# Side-chain replacements in a minibinder against a sulfur carrier protein

The target was the molybdopterin synthase sulfur carrier subunit from Thermoproteaceae.

Target sequence: MPRVKLAGVLVALAGGRDEVVLEGATVKEILSALSSISPKLYKRVVGEDGRPRADIYIAVNDVDIRLLSGLNTPVKKDDVVLLLAYIHPG

Starting binder sequence: SNEENRRIYGPPERRLVRRAIAAANAILKYGGSDEMIEKWEDIMNKTNAFIDRVAKKPASPEEVKAFFDEVNAQFDALLAEVLKAAQ

Computed backbone of the complex, before any changes:
């Protein structure tokens, strides 16, 4: 199963874990699986429209998915998916 | 293509994410100022704009190198600023 690395405020929403293992063959499926870790984590990453929020950076093996196939980017068992939530003032 | 972009943007010197994470973690750990947070956001906003643009129209190798050299240096300077303030 692919490794999912969490950064920024997402670690707190995962109970202090900065890495989890989730099932999914695409980035979209991996994001859907976040709810099994924490509903708050899922809602911080995925907006009500079902799309990633504008302040979430997503990479596969350190390459931004916008430079790949976006949410349809394939994810293999040895891949690392990174999710980084922006930090904000105040 | 995905294979081409993995080649162009996959090398370690083109991976800003580790520096962005290190600066963000230091800000969160040491209670960085709102000004430090705004600097972090500005660098990430530059990065987002660059990625959105090059996803539509490829950049030259020189432009890619110049961009990552700049943003990596900015994150390094921000991290140093946060660590100095925490002394």
């Amino acid at each position: 199963m692919p490794r999912v690395k969490l950064a920024g405020v997402l670690v707190a929403l995962a109970g202090g874990r900065d890495e989890v293992v989730l099932e999914g063959a695409t980035v979209k499926e991996i994001l859907s699986a976040l709810s099994s870790i924490s509903p708050k984590l899922y809602k911080r990453v995925v907006g009500e429209d079902g799309r990633p929020r504008a302040d979430i950076y997503i990479a596969v093996n350190d390459v931004d998915i916008r430079l790949l196939s976006g949410l349809n980017t394939p994810v293999k068992k040895d891949d690392v998916v990174l999710l980084l939530a922006y930090i904000h003032p105040g | 293509s995905n294979e081409e972009n993995r080649r162009i943007y996959g090398p370690p010197e083109r991976r800003l994410v580790r520096r962005a994470i290190a600066a963000a973690n230091a800000i969160l750990k040491y209670g960085g100022s709102d000004e430090m947070i705004e600097k972090w956001e500005d660098i990430m906003n530059k990065t987002n704009a660059f990625i959105d643009r090059v996803a539509k129209k490829p950049a030259s190798p020189e432009e890619v190198k110049a961009f990552f050299d700049e943003v990596n240096a900015q994150f390094d300077a921000l991290l140093a600023e946060v660590l100095k303030a925490a002394q």

All structures and outcomes here were computed predictions, and none was measured in an assay.

## Trial 1

The first variant replaced N with M at position 5 and M with Y at position 44. In the starting binder, N5 (helix 1) hydrogen-bonded to the backbone of target L67, and M44 (helix 2) lay against target Y57 and Y86. Predicted binding trailed that of the start, which remained the parent. Y44 added a backbone hydrogen bond to target Y57, but M5 only grazed the target, a loss that may have outweighed the gain.

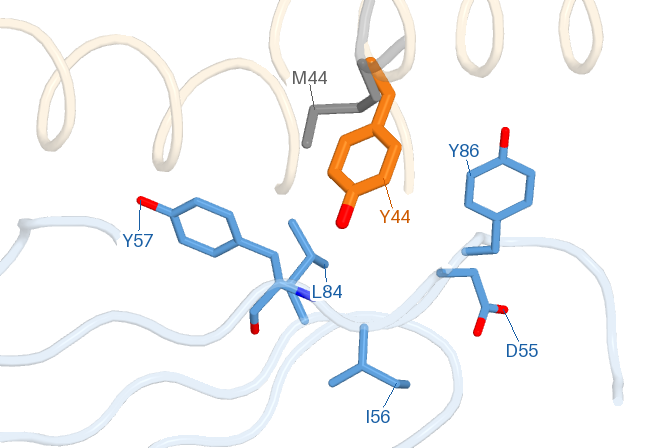
M to Y at position 44 (old side chain gray, new orange), with target residues including Y57 and Y86 in blue. Only one of the repeated predictions is pictured each time, with dashes for its possible hydrogen bonds; the description keeps to bonds found in a majority of the models.

## Trial 2

Helix 2 received E to Q at position 41 and N to D at position 45. E41 had contacted target H88 and P89, while N45 brushed target Y86. The pair enhanced predicted affinity and was carried forward. Q41 hydrogen-bonded to target H88 and the I87 backbone, and D45 to target Y86. An amide can donate hydrogen bonds where a carboxylate cannot, which may have helped, though neither replacement was tested alone.

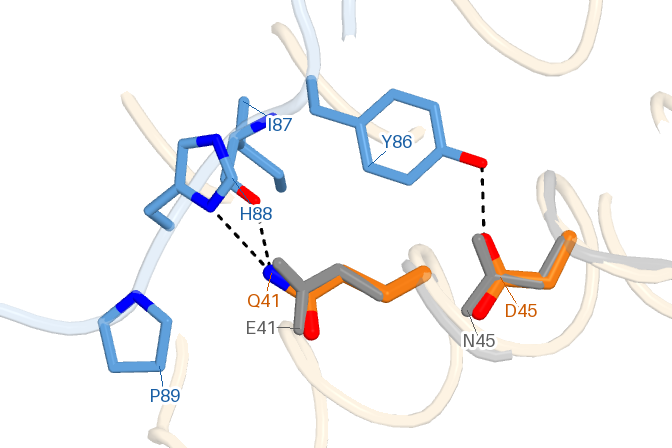
E to Q at position 41 and N to D at position 45, beside target Y86 through P89.

## Trial 3

Q to F at position 41 replaced the amide bonded to target I87 and H88. The variant was flagged as probably looser than the parent in the prediction. F41 rested on target Y86, H88 and P89, but the hydrogen bonds from binder positions 41 and 45 disappeared. Nonpolar contact apparently could not make up for them.

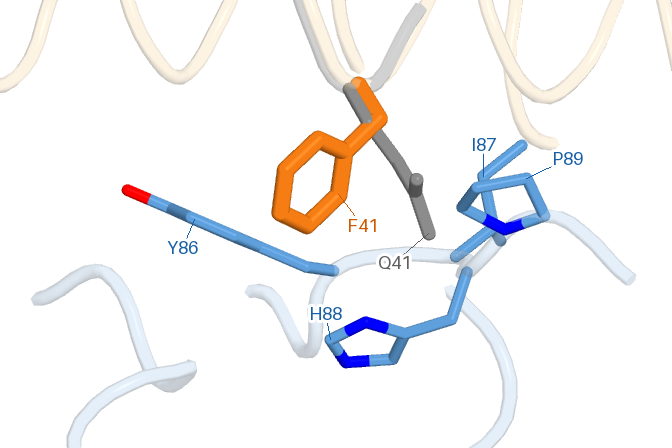
Q to F at position 41, beside target Y86 through P89.

## Trial 4

I to S at position 37 accompanied M to F at position 44. In helix 2, I37 had covered target I87, H88 and P89, and M44 target Y57 and Y86. The computed effect on binding was unfavorable. F44 additionally reached target L84, but S37 scarcely met the target, suggesting that serine left a nonpolar surface uncovered.

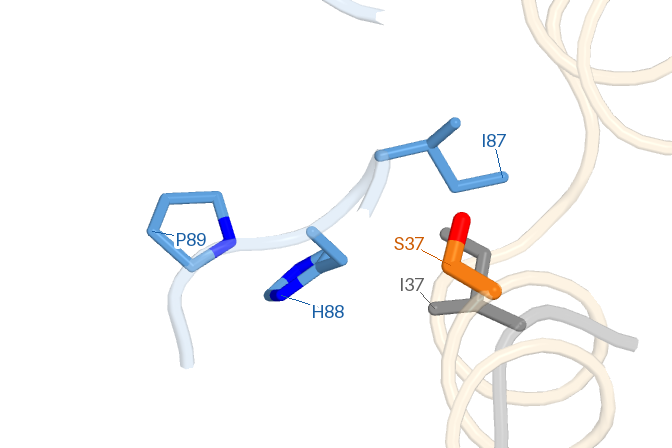
I to S at position 37, beside target I87, H88 and P89.

## Trial 5

The replacements, both in helix 2, were W to A at position 40 and N to V at position 48. W40 had spanned target L84, Y86 and I87, and N48 had hydrogen-bonded to target R66 and Y86. Predicted binding was essentially unchanged, and the parent was kept. A40 touched only target Y86, and V48 only target R66. The contacts did not explain this tolerance; opposing effects may have cancelled.

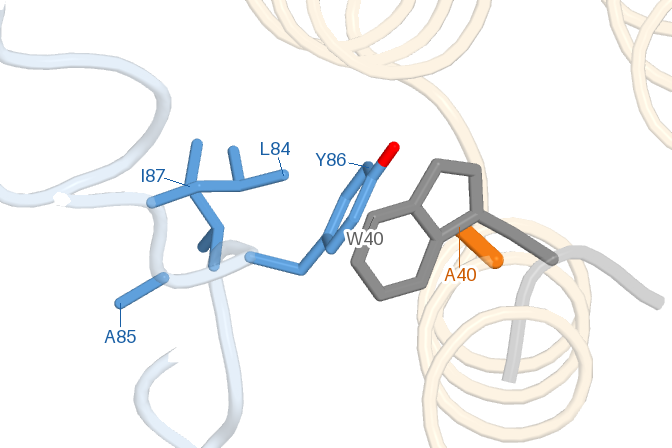
W to A at position 40, beside target L84 through I87.

## Trial 6

N to E at position 2 was paired with Q to V at position 41. N2, in helix 1, had contacted target L68 and S69, and Q41 had bonded to target I87 and H88. Modelled recognition of the target was poorer. E2 added a bond to the target S69 backbone, whereas V41 merely leaned on target Y86. As with phenylalanine, losing the hydrogen bonds at position 41 was the likely cost.

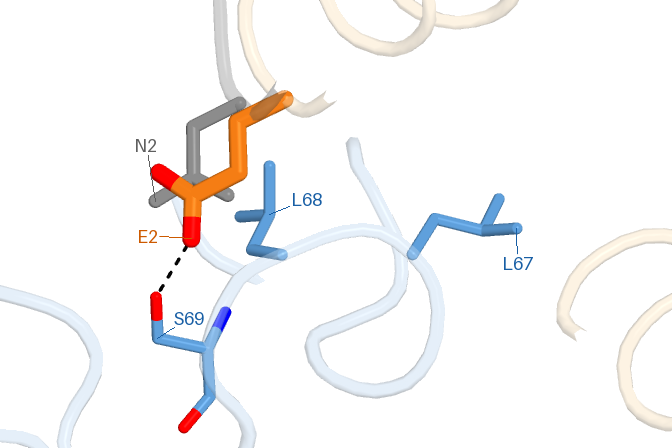
N to E at position 2, beside target L67, L68 and S69.

## Trial 7

N to S at position 48 shortened a side chain bonded to target R66 and Y86. Predicted binding far surpassed that of the parent, and this variant took its place. S48 hydrogen-bonded to target R66 through both side chain and backbone, perhaps fitting it better. Elsewhere, binder R6 and E13 engaged target V63, E13 bonded to target Y57, and salt bridges to target D62 were lost. That shift had also appeared in trials 1, 4 and 5, so it was unlikely to explain the gain alone.

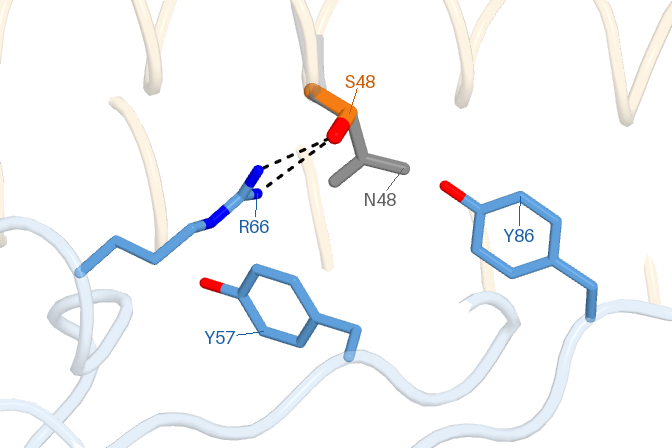
N to S at position 48, beside target Y57, R66 and Y86.

## Trial 8

D to W at position 34 enlarged a helix 2 residue that had only skimmed target P89 and G90. The replacement was about neutral for predicted affinity and was not kept. W34 settled against target P89, but this peripheral contact seemed to add little.

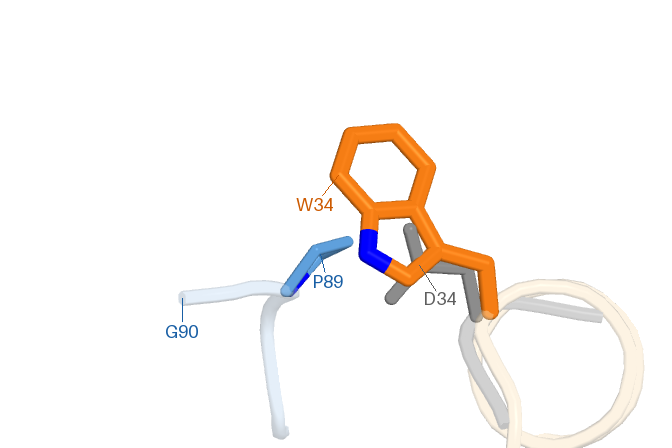
D to W at position 34, beside target P89 and G90.

## Trial 9

Y to F at position 9 came with I to F at position 37. Y9, in helix 1, had rested on target L67, and I37 on target I87, H88 and P89. The prediction was probably indistinguishable from that for the parent, which stayed. Both phenylalanines preserved those contacts, suggesting that the tyrosine hydroxyl was dispensable and that position 37 could accommodate a single ring.

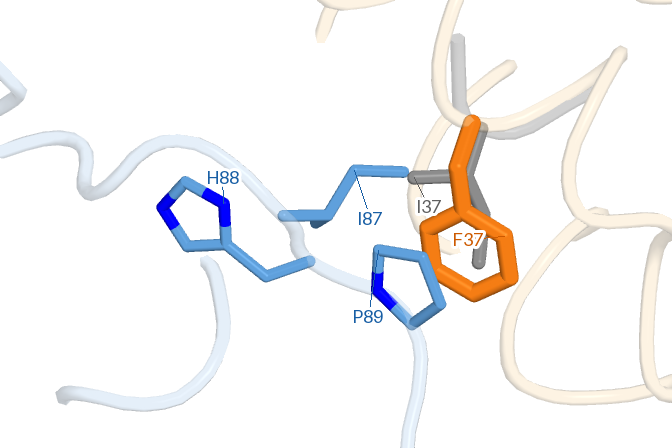
I to F at position 37, beside target I87, H88 and P89.

## Trial 10

I to W at position 37 put a double ring where isoleucine had met target I87, H88 and P89. The computed effect on binding was strongly unfavorable. W37 lost target H88, binder I27 and L28 parted from target I87, and Q41 lost its bond to that residue's backbone. The bulky indole probably displaced the target's terminal loop.

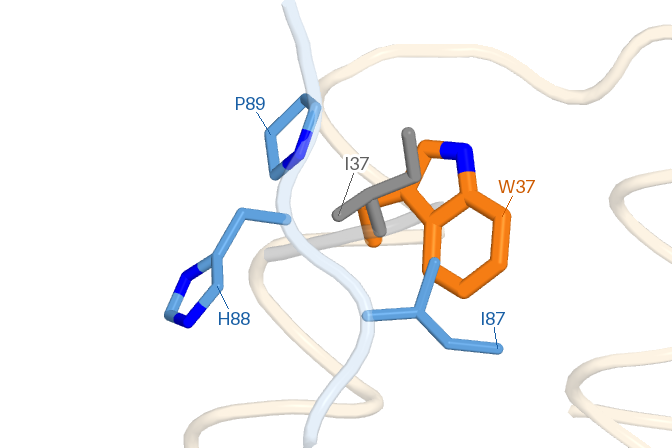
I to W at position 37, beside target I87, H88 and P89.

## Trial 11

Helix 1 received E to L at position 13 and A to Q at position 24. E13 had bonded to target Y57 and the D64 backbone, close to that aspartate's negative charge, while A24 had touched target I87. Predicted binding was improved, and both replacements entered the parent. L13 made only glancing contacts, but Q24 hydrogen-bonded to the backbones of target V9 and A85. Relief of charge repulsion, the new bonds, or both could have been responsible.

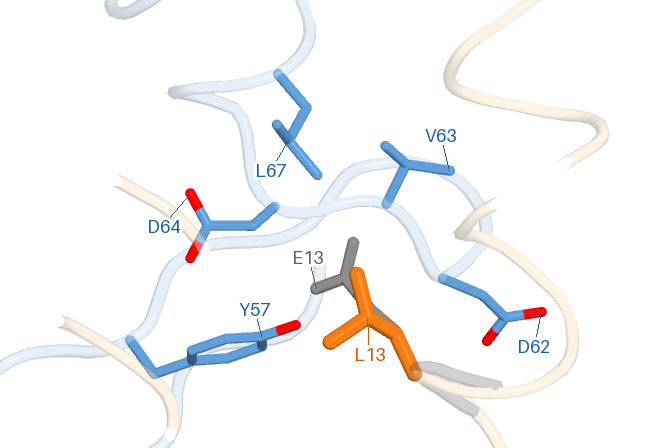
E to L at position 13, beside target Y57, V63 and D64.

## Trial 12

Y to L at position 9 was combined with I to V at position 21. Y9 had touched target L67, and I21, in helix 1, had sat on target strand residues A7, L82 and L84. Modelled recognition of the target was poorer. L9 kept its partner, but V21 fell short of target L82, and binder N2 lost its bond to target S69. Thinner coverage of the hydrophobic strands was a plausible cause.

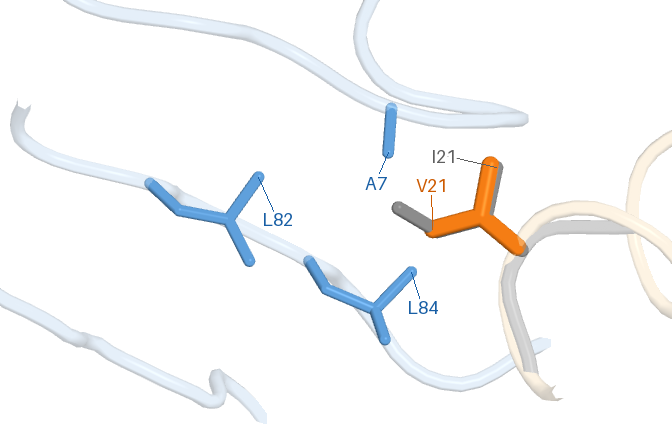
I to V at position 21, beside target A7, L82 and L84.

## Trial 13

N to V at position 2 replaced a residue that touched target L68 and hydrogen-bonded to S69. Predicted binding resembled that of the parent, which was retained. V2 kept the first contact and lost the second, so that bond appeared to matter little.

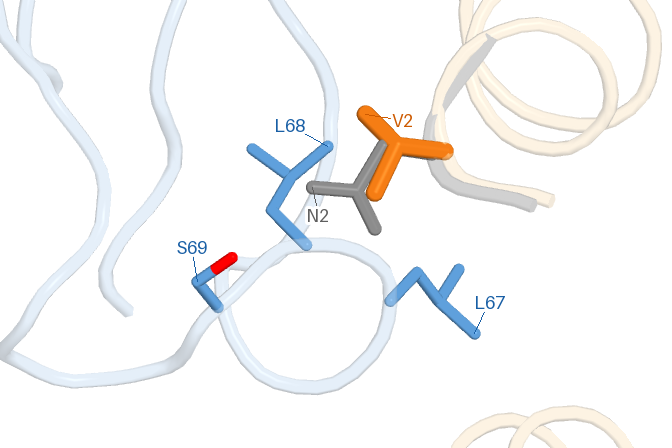
N to V at position 2, beside target L67, L68 and S69.

## Trial 14

The replacements were L to M at position 28 and W to M at position 40. L28, in helix 1, had lain against target G8 and V9, and W40 against target L84, Y86 and I87. Together they reduced predicted affinity. M28 added target I87, but M40 found no lasting partner, and binder Q24 traded its bond to target V9 for one to I87. Losing the indole may have contributed, although trial 5 had tolerated its removal in another background.

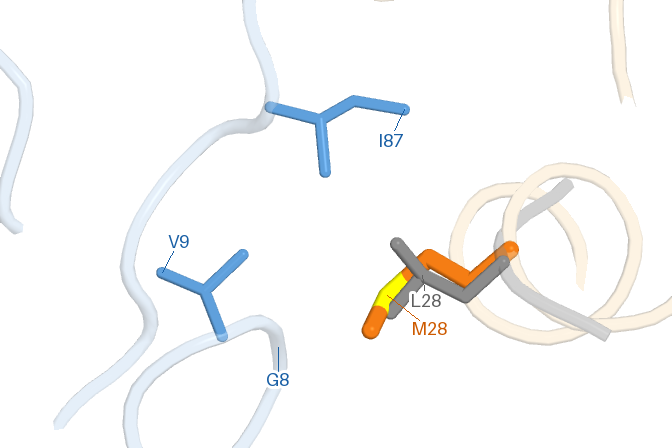
L to M at position 28, beside target G8, V9 and I87.

## Trial 15

R to N at position 14 accompanied S to D at position 48. R14, in helix 1, had touched target D62, and S48 had bonded to target R66. The variant was predicted to bind about as tightly as the parent and was not adopted. N14 hydrogen-bonded to target D62, and D48 formed a salt bridge with target R66, possibly an even exchange for serine's bonds.

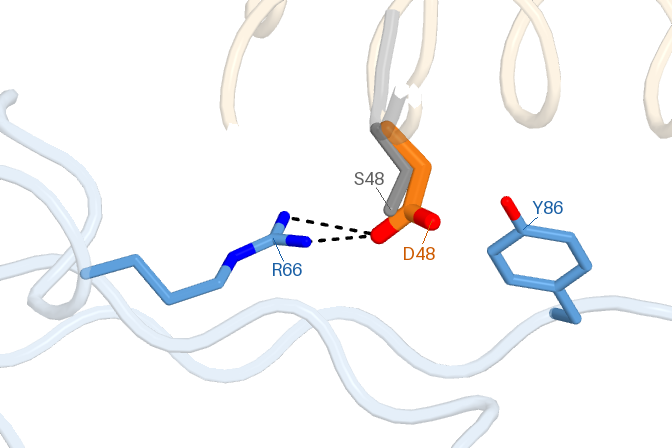
S to D at position 48, beside target R66 and Y86.

## Trial 16

L to N at position 13 was paired with I to K at position 51. L13 had hardly reached the target, whereas I51, in helix 2, had nestled among target D64, R66 and L67. The computed effect on binding was strongly unfavorable. N13 bonded to target Y57 and D62, and K51 formed a salt bridge with target D64, but K51 lost target R66 and binder D45 lost its bond to target Y86. Placing lysine near an arginine and a leucine may have cost more than the new bonds returned.

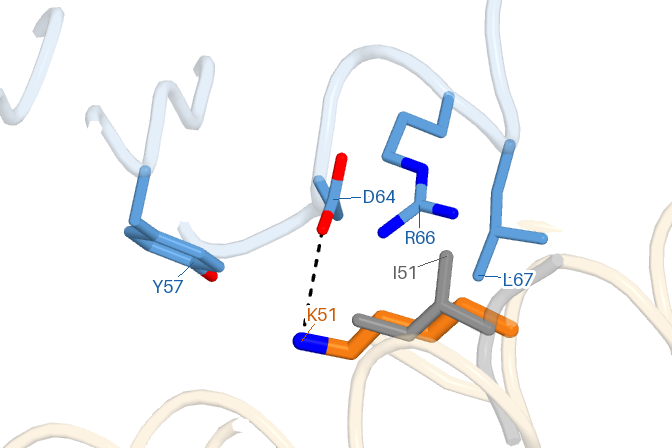
I to K at position 51, beside target D64, R66 and L67.

## Trial 17

N to W at position 5 came with I to L at position 21. N5 had bonded to the target L67 backbone, and I21 had covered target A7, L82 and L84. Predicted binding was impaired. W5 preserved the bond, although neighboring binder contacts with target L68 and S69 loosened. L21, like valine earlier, missed target L82, hinting that isoleucine's shape mattered.

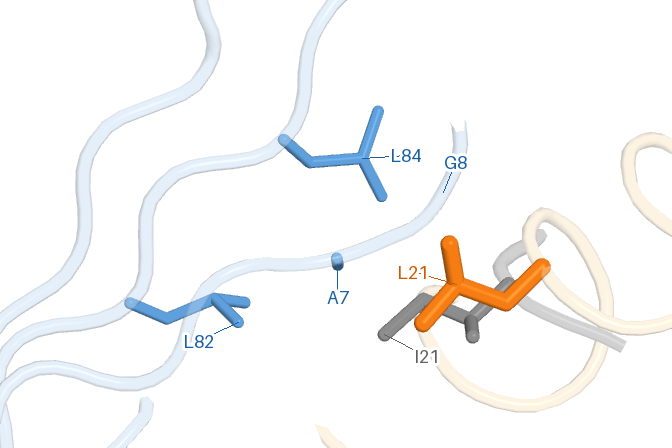
I to L at position 21, beside target A7, L82 and L84.

## Trial 18

L to P at position 13 altered a residue in faint contact with target Y57, D62 through D64, and L67. Modelled recognition of the target was far poorer. P13 only grazed target D62, while binder R6, V17 and I21 lost target V63, Y57 and L84, respectively. Proline lacks a backbone amide hydrogen and probably distorted helix 1.

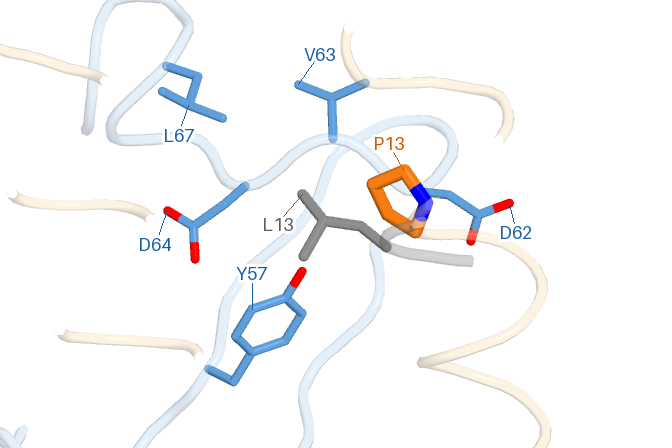
L to P at position 13, beside target Y57, D62, V63 and D64.

## The final design

The best design was the trial 11 variant, predicted to bind far better than the start. It carried L13, Q24, Q41, D45 and S48.

Final sequence: SNEENRRIYGPPLRRLVRRAIAAQNAILKYGGSDEMIEKWQDIMDKTSAFIDRVAKKPASPEEVKAFFDEVNAQFDALLAEVLKAAQ

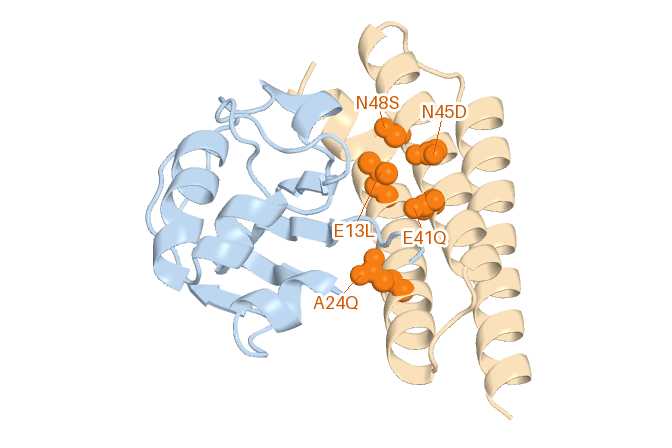
The final complex, with the target pale blue, the binder pale orange and side chains differing from the start as orange spheres.

## What the target wanted from a binder

The predictions favored hydrophobic cover at three sites: binder I21 on the target's A7, L82 and L84 strand surface, isoleucine or phenylalanine at position 37 against target I87 through P89, and I51 beside target R66 and L67. Binder W40 spanned target L84, Y86 and I87, though evidence that it was needed was mixed.

Around these, the predictions favored hydrogen bonds: glutamines at binder positions 24 and 41 for the target backbone, aspartate at 45 for target Y86, and serine, or possibly aspartate, at 48 for target R66. Uncharged, helix-compatible leucine suited position 13 near target D64. Of the retained replacements, only S48 was tested alone. Binder positions 2 and 34 tolerated change.

The predictions disfavored proline at binder position 13, tryptophan at 37 and nonpolar residues at 41. Paired trials also cautioned, less directly, against serine at 37, aromatic rings at 44, lysine at 51, and valine or leucine at 21.